# Tuning an antibody against a DNA-packaging protein

The target is a DNA-packaging protein, or possibly one domain of it.

Target sequence: MLDSIKAYLRIDGDQDDGLLSLLIESAKAYLRNAGVDESEKHLYKLAVIMIVTHWYENREQVTGSTPRNLPLGIKSIILQMGLGE

The site is mostly helical. It includes the target's N-terminus, an acidic group formed by Asp3, Asp14 and Asp17, and a helix face running from Gly18 through Leu22 to Glu25 and Lys28.

The binder is an antibody Fv, with VH and VL each numbered sequentially.

Starting design: VH: QVQLVQSGAEVKKPGASVKVSCKAFGYTFTSGRVHWVRQAPGQGLEWVGWIRPKDGKTKYAQKFQGRVTMTRDTSISTAYMELSRLRSDDTAVYYCARGKSEDSTYFFAVWGQGTMVTVSS VL: DIQMTQSPSSVSASVGDRVTIACRASQDIGRMLNWYQQRPGKAPQLLIYANNLLQSGVPSRFSGSGSGTDFTLTINSLQPEDFATYYCQQFDKSPLTFGGGTKLEIK

This is the structural model for those sequences.
């Protein structure tokens, strides 16, 4: 997923690999706290990508604190995953 | 289970080269990166670099640039680290390590058992 | 390169004690810090990642805190299996660097 996110964001170097790894784990923790367990499902991976790309574009928000803003539509995607049977 | 199994101990003379292998089990070898970390006897941990098996891209700590070469053979899920022009202060246990997942490459959750490389005249 | 300084270099403690281990980065690394445990003759094991997230299988008596340049690993109610060497590791910038280690010994 790290390399996919870098391709999506058009990041060619590895200088932000640490920050992106932190953001990925923060997004997974956020989803877990919202009742969505980690999985290989495409929708889960999409949710992580959406959160991480949003936080990365607003990365001044992640210095020393938990990111607070979420992309539009993420709550709907989280609800859809939580309602699966 | 996810597992990394390394080649056996090596004894080398100064000026020689050593190639350590790290065979991956229980995960898709081409996902993520394989890192190499060494530990001199009684000392702390030192990161050497990583290889990405998917395309063979590497990153080396500057201290090792020019002396280390990391390669892989995806057909046998094996990563290699070769260190040349060995010096006595290269004596260490060399570990391969994998991140917690392909997404979390710097969180070394899986380690090989280590390969002792002794450089002595 | 980011220098990681651990203190103390060693500590003696008894089973049941609360132990704290400090790690300081030479520059602000946010929360981009991991902790490892290494028992004698074994490979390191990931203990805490991203400052305060417990690795699977790690007991809740371990916790991490801090941000920026100053970080702390805390072990509440020390157990016999906790006597090991502990390393911090930054993952903000390449090259990845580790602290010098803190050896936790039985008193």

Every structure and binding outcome here comes from computation, not measurement. Each mutant is compared with the parent, meaning the best design so far.

## 1. VH Pro53Leu and VL Asp92His

Q: Is the mutant with VH Pro53Leu and VL Asp92His a downgrade from the starting design?

A: No, it is a predicted upgrade and becomes the parent. VH position 53 has no steady target contact before or after, and VL His92 grazes target Gln15 and Gly18 as the aspartate does. Removing a negative charge near an acidic site may help, but the contacts do not explain the gain, and neither mutation can be credited alone.

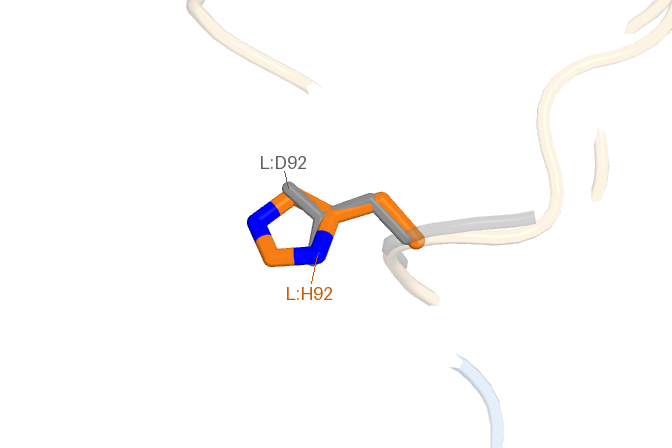
VL Asp92His, with the old side chain gray and the new one orange; target residues, blue in other close-ups, are too distant to appear. Only one of the repeated predictions is pictured each time, with dashes for its possible hydrogen bonds; the text counts only contacts that most of the models share.

## 2. VL Met32Asp

Q: How would binding shift with VL Met32Asp?

A: It would likely weaken sharply, so the parent stays. VL Met32 rests against target Gly18, Leu19 and Leu22, whereas the mutant cannot be placed reliably. This greasy patch probably suits methionine far better than a charged group that needs water.

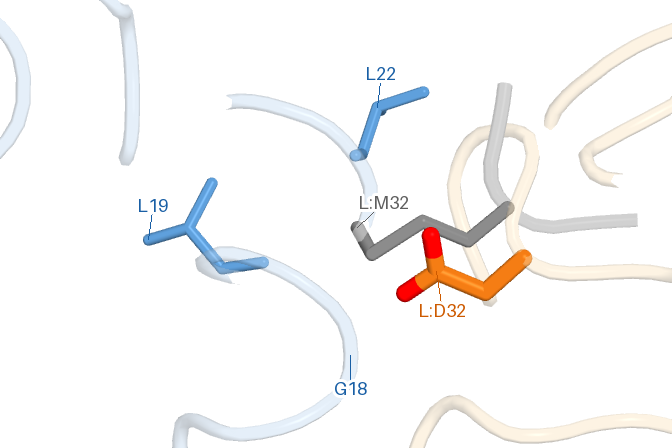
VL Met32Asp beside target Gly18, Leu19 and Leu22.

## 3. VL His92Pro

Q: Would the antibody bind better or worse after VL His92Pro?

A: Far worse, by prediction, and the mutation is dropped. VL His92 only brushes target Gln15 and Gly18, yet proline leaves no convincing binding arrangement. Its rigid backbone may distort CDR-L3.

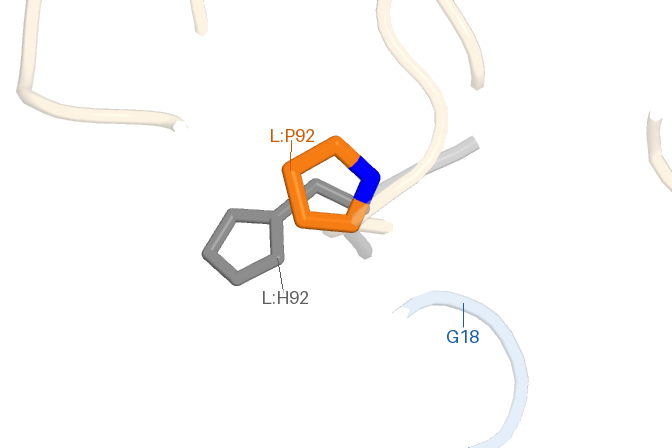
VL His92Pro near target Gly18.

## 4. VH Arg33Asn and Tyr106Arg

Q: True or false: with VH Arg33Asn and Tyr106Arg, the antibody no longer binds as well as the parent.

A: False; it is predicted to bind about as well, and the parent stays. VH Asn33 gives up salt bridges to target Asp3 and Asp17 but also avoids the like charge of target Lys6. VH Arg106 keeps the tyrosine's packing against target Asp17 and Gly18, without its hydrogen bond. Among other shifts, VH Lys54 replaces VH Arg52 as a partner for target Asp3, which may offset some losses.

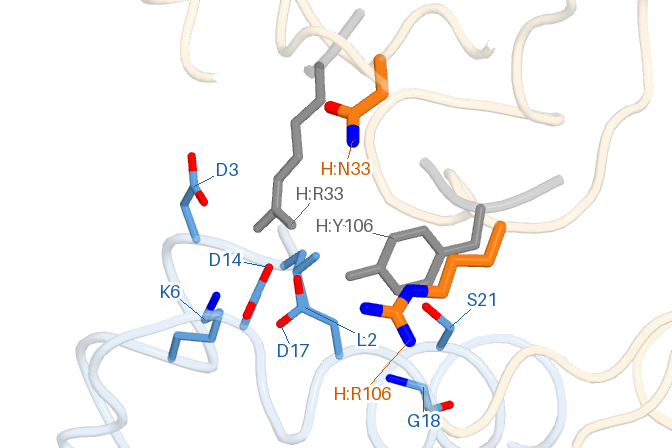
VH Arg33Asn and Tyr106Arg with target residues including Asp3, Lys6, Asp17 and Gly18.

## 5. VH Arg33His and Lys59Ala

Q: What would you expect VH Arg33His and Lys59Ala to do to binding strength, if anything?

A: Probably nothing, and neither is kept. Both positions lose their contacts, including the salt bridge from VH Lys59 to target Asp14. However, VH Arg52 and Lys57 now pair with that aspartate, and VH Lys54 with target Asp3. Neighboring positive residues seem able to cover for one another.

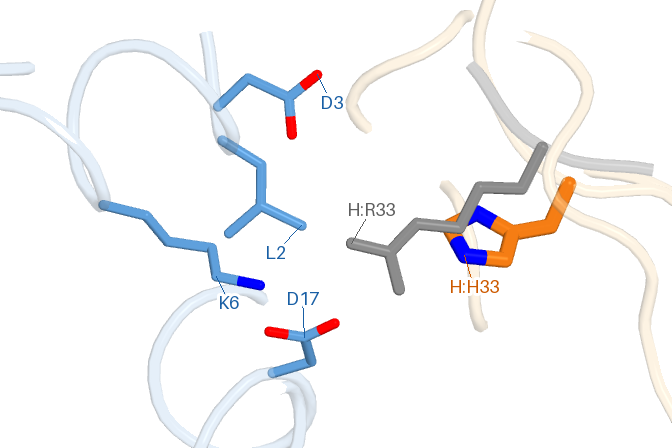
VH Arg33His with target Leu2, Asp3, Lys6 and Asp17.

## 6. VH Glu102Asp

Q: How should the VH Glu102Asp mutant rank against the parent?

A: Above it in predicted binding, so it becomes the parent. VH Glu102 has no steady contact, while aspartate lightly touches target Met1 and Leu2. With the charge unchanged, the shorter side chain may simply fit better beside the target's N-terminus.

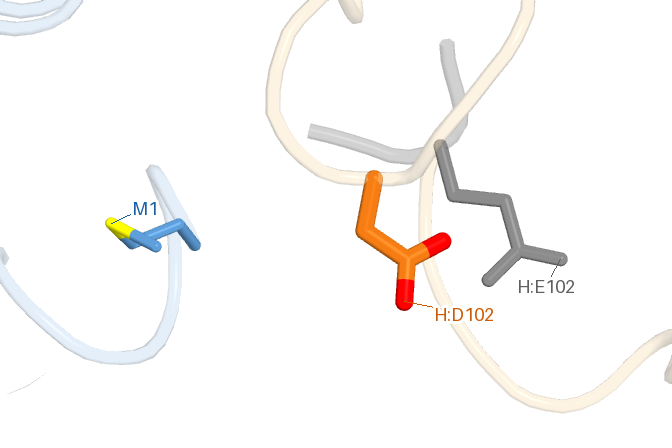
VH Glu102Asp near target Met1.

## 7. VH Asp102Tyr and VL Tyr49Ser

Q: Should VH Asp102Tyr with VL Tyr49Ser be considered a downgrade?

A: Yes, a predicted downgrade, and both are dropped. VH Tyr102 lies against a different patch, target Glu38, Ser39, Glu40, Tyr44 and Lys45, while VL Ser49 trades packing against target Glu25 for a hydrogen bond. VH Asp103 loses its packing with target Met1, as does VL Met32 with target Leu19. The antibody may be shifting out of its better fit, though either mutation could be responsible.

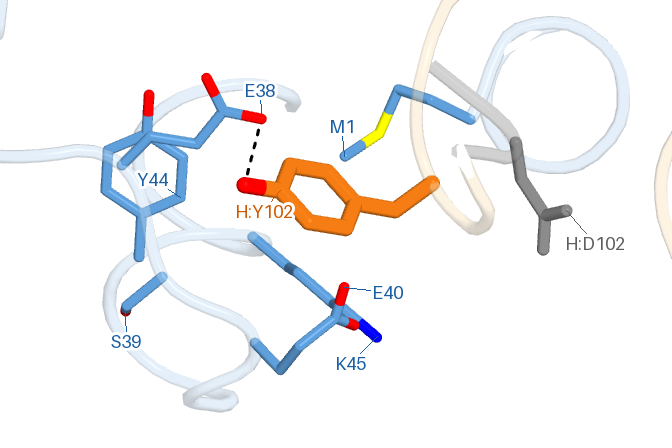
VH Asp102Tyr, with the old binder overlaid on the new pose, near target Met1, Glu38, Ser39, Glu40, Tyr44 and Lys45.

## 8. VL Phe91His

Q: How would binding shift if the antibody took on VL Phe91His?

A: It would likely weaken, so phenylalanine stays. Histidine still sits against target Gly18 and adds a hydrogen bond to its backbone, but VH Arg33 and Arg52 lose their salt bridges to target Asp3. New hydrogen bonds here and elsewhere apparently do not make up for those losses and a more polar ring.

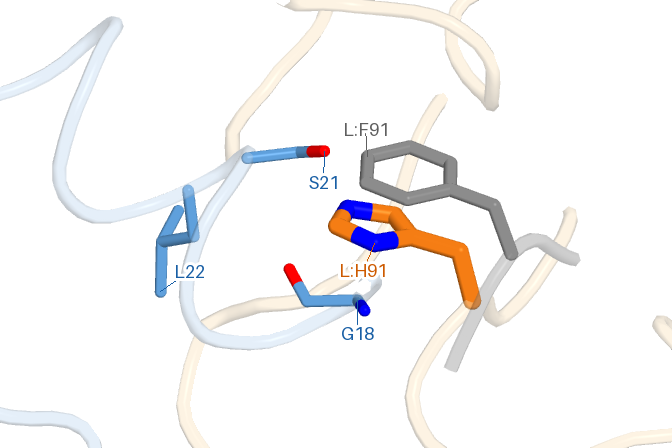
VL Phe91His beside target Gly18, Ser21 and Leu22.

## 9. VL Tyr49Lys

Q: Is binding better or worse after VL Tyr49Lys?

A: Worse, as modelled, and the parent stays. Lysine at this framework position keeps the packing against target Glu25 and adds a salt bridge, while VL Lys93 loses a hydrogen bond to the backbone of target Gln15. A flexible charge pair may be worth less than tyrosine's broad, firm surface.

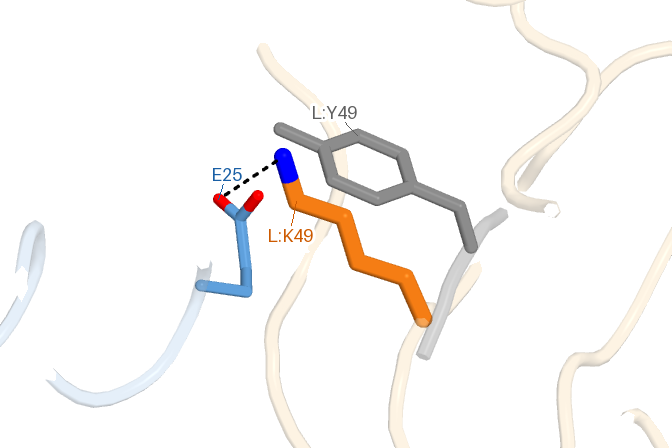
VL Tyr49Lys beside target Glu25.

## 10. VL Phe91Thr

Q: True or false: with VL Phe91Thr, the antibody binds less well than the parent.

A: True; predicted binding is much poorer, and the mutation is dropped. VL Phe91 covers target Gly18, but the threonine mutant finds no dependable pose. Glycine leaves a shallow spot on a helix, which a small, branched side chain probably cannot fill.

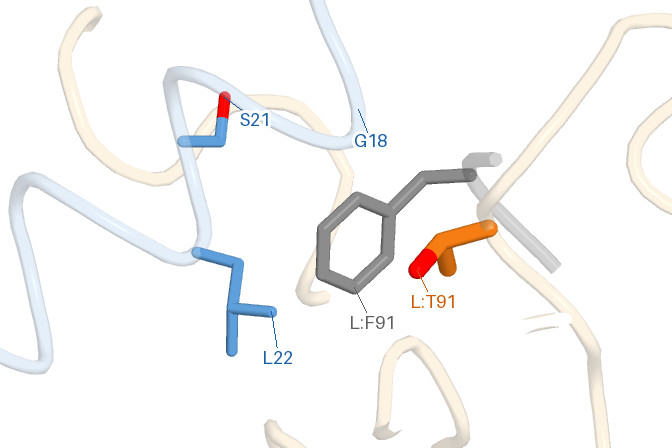
VL Phe91Thr beside target Gly18, Ser21 and Leu22.

## 11. VH Phe107Asn

Q: What would you expect VH Phe107Asn to do to binding?

A: Probably weaken it, so the parent stays. VH Phe107 lies across target Ser21 and Glu25, whereas asparagine scarcely reaches the glutamate. New contacts from VH Ser104 and Thr105 seem too little to replace the ring's packing.

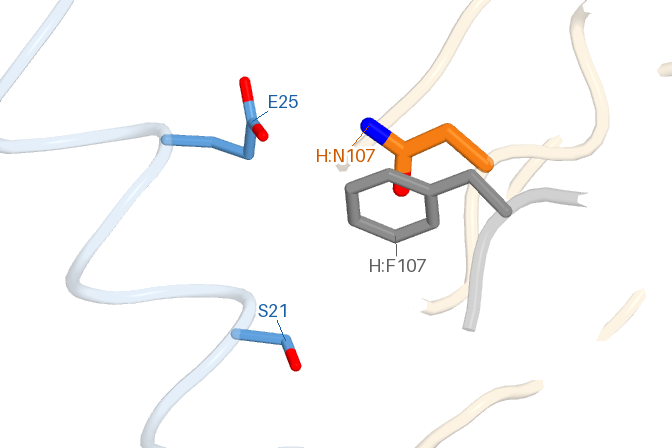
VH Phe107Asn beside target Ser21 and Glu25.

## 12. VL Leu53Lys

Q: Where does the VL Leu53Lys mutant rank against the parent?

A: About level in predicted binding, and it is not kept. Both side chains rest against target Glu25, and lysine forms no salt bridge. Its hydrocarbon stem may stand in for leucine. VL Met32 loses its packing with target Leu19, at little apparent cost.

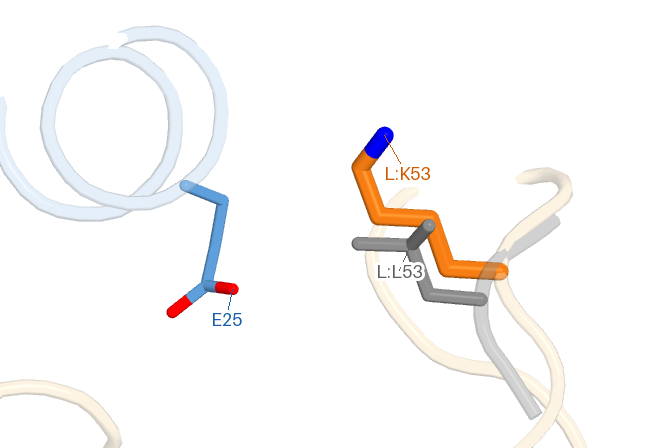
VL Leu53Lys beside target Glu25.

## 13. VL Tyr49Lys and Phe91Ala

Q: Does combining VL Tyr49Lys and Phe91Ala count as a downgrade?

A: Yes, a large one by prediction, and both are dropped. The rings that meet target Glu25 and Gly18 are gone, and no reliable complex emerges. VL Tyr49Lys alone costs less, which suggests that shrinking VL position 91 adds to the damage.

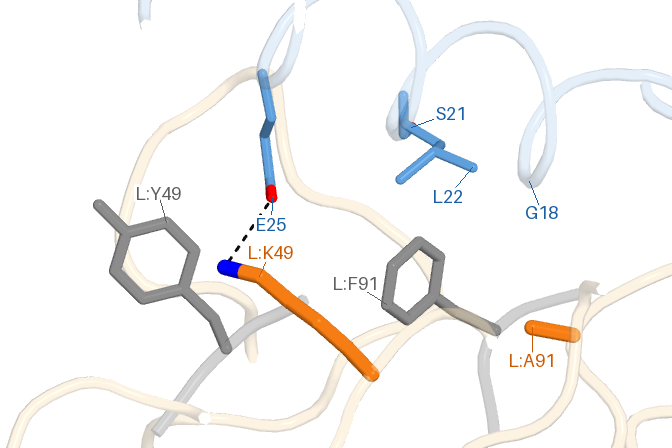
VL Tyr49Lys and Phe91Ala with target Gly18, Ser21, Leu22 and Glu25.

## 14. VH Lys57Leu

Q: How would binding change with VH Lys57Leu?

A: It would probably strengthen, and this mutant becomes the parent. VH Lys57 hydrogen-bonds to the backbone of target Asp12, while leucine makes no steady contact. Elsewhere, VL Ser94 gains a hydrogen bond to target Asp14, so the benefit may be indirect, through a better seating of that target loop.

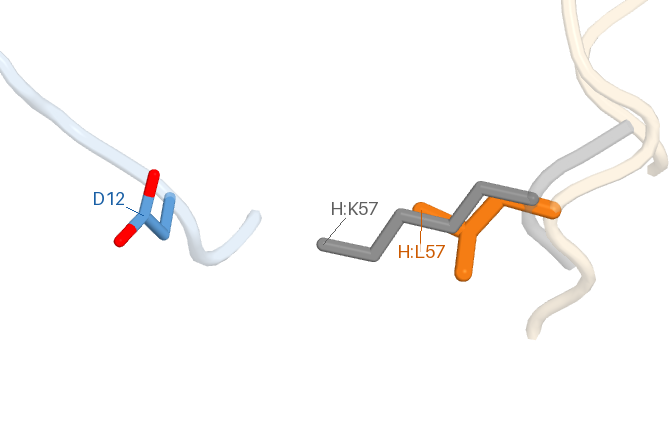
VH Lys57Leu near target Asp12.

## 15. VL Phe91Tyr

Q: Would the antibody bind better or worse with VL Phe91Tyr?

A: Worse, the prediction says, so phenylalanine stays. Both rings lie against target Gly18, and the contacts do not explain the difference. The added hydroxyl may be awkward to bury.

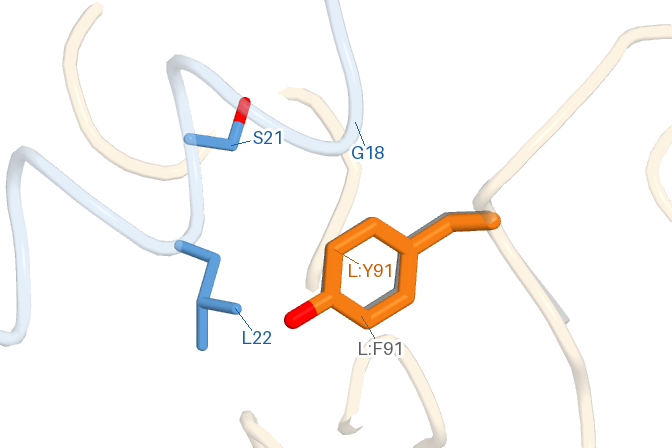
VL Phe91Tyr beside target Gly18, Ser21 and Leu22.

## 16. VH Ser104Thr and Thr105Ser

Q: True or false: with VH Ser104Thr and Thr105Ser, binding falls short of the parent's.

A: False; predicted binding improves, and both are carried forward. Neither position has a steady contact in the parent. Now VH Thr104 grazes target Glu25 and Lys28, VH Ser105 brushes target Leu2, and VH Asp102 packs against that same leucine. The pair may settle CDR-H3 more snugly, though their contributions cannot be separated.

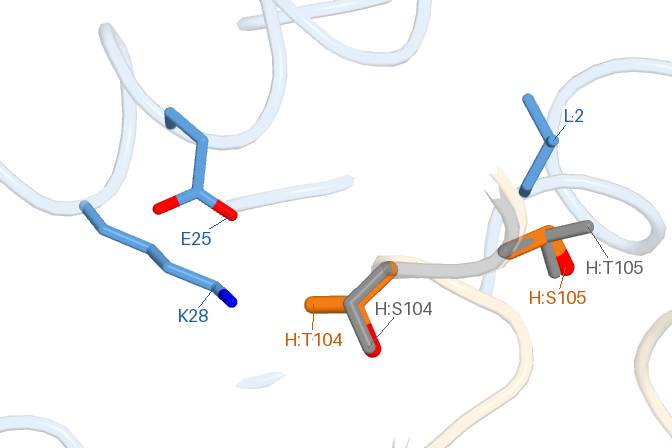
VH Ser104Thr and Thr105Ser with target Leu2, Glu25 and Lys28.

## 17. VL Gly30Arg

Q: What, if anything, would you expect VL Gly30Arg to do to binding?

A: Probably nothing, and the parent stays. Glycine has no steady contact, and arginine only just reaches target Leu19. The position seems too peripheral for this change to matter.

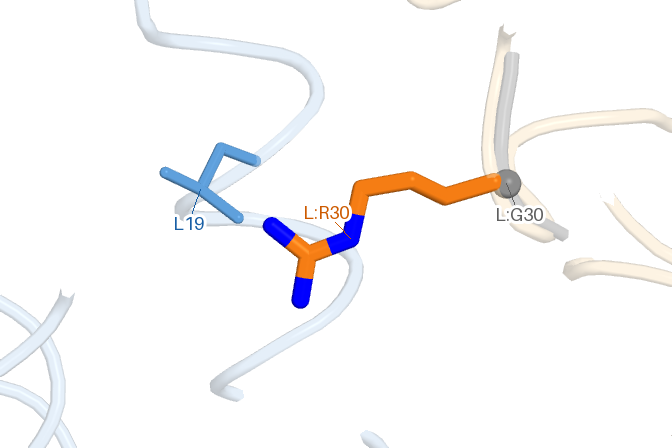
VL Gly30Arg near target Leu19.

## What this target wants

The best design is mutant 16, carrying VH Pro53Leu, Lys57Leu, Glu102Asp, Ser104Thr and Thr105Ser, plus VL Asp92His. It is predicted to bind far better than the start, with moderate confidence in the modelled interface.

Final design: VH: QVQLVQSGAEVKKPGASVKVSCKAFGYTFTSGRVHWVRQAPGQGLEWVGWIRLKDGLTKYAQKFQGRVTMTRDTSISTAYMELSRLRSDDTAVYYCARGKSDDTSYFFAVWGQGTMVTVSS VL: DIQMTQSPSSVSASVGDRVTIACRASQDIGRMLNWYQQRPGKAPQLLIYANNLLQSGVPSRFSGSGSGTDFTLTINSLQPEDFATYYCQQFHKSPLTFGGGTKLEIK

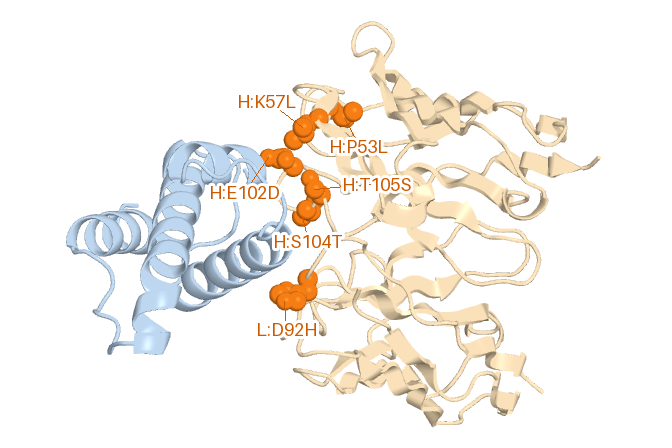
The final complex, with the target pale blue, the binder pale orange and side chains that differ from the start as orange spheres.

Along the target's helix face, the predictions favor nonpolar and aromatic packing: VL Met32 over target Gly18, Leu19 and Leu22, VL Phe91 on target Gly18, and VH Phe107 and VL Tyr49 against target Glu25. Phenylalanine outperforms every replacement tried at VL position 91, whereas VL position 53 accepts leucine or lysine.

Opposite target Asp3, Asp14 and Asp17, they favor positive side chains, here VH Arg33, Arg52 and Lys59, although neighbors seem able to take over. VH Trp50 and Tyr106 add packing in this region. In CDR-H3, they favor short acidic residues: in the final model, VH Asp102 hydrogen-bonds to the backbone of the target's first three residues, and VH Asp103 pairs with target Lys28.

They disfavor aspartate at VL position 32, proline at VL position 92, and trading the rings on the helix face for polar side chains, even when a hydrogen bond or salt bridge results. The predicted gains come from positions with little direct contact, while that packed core stays intact.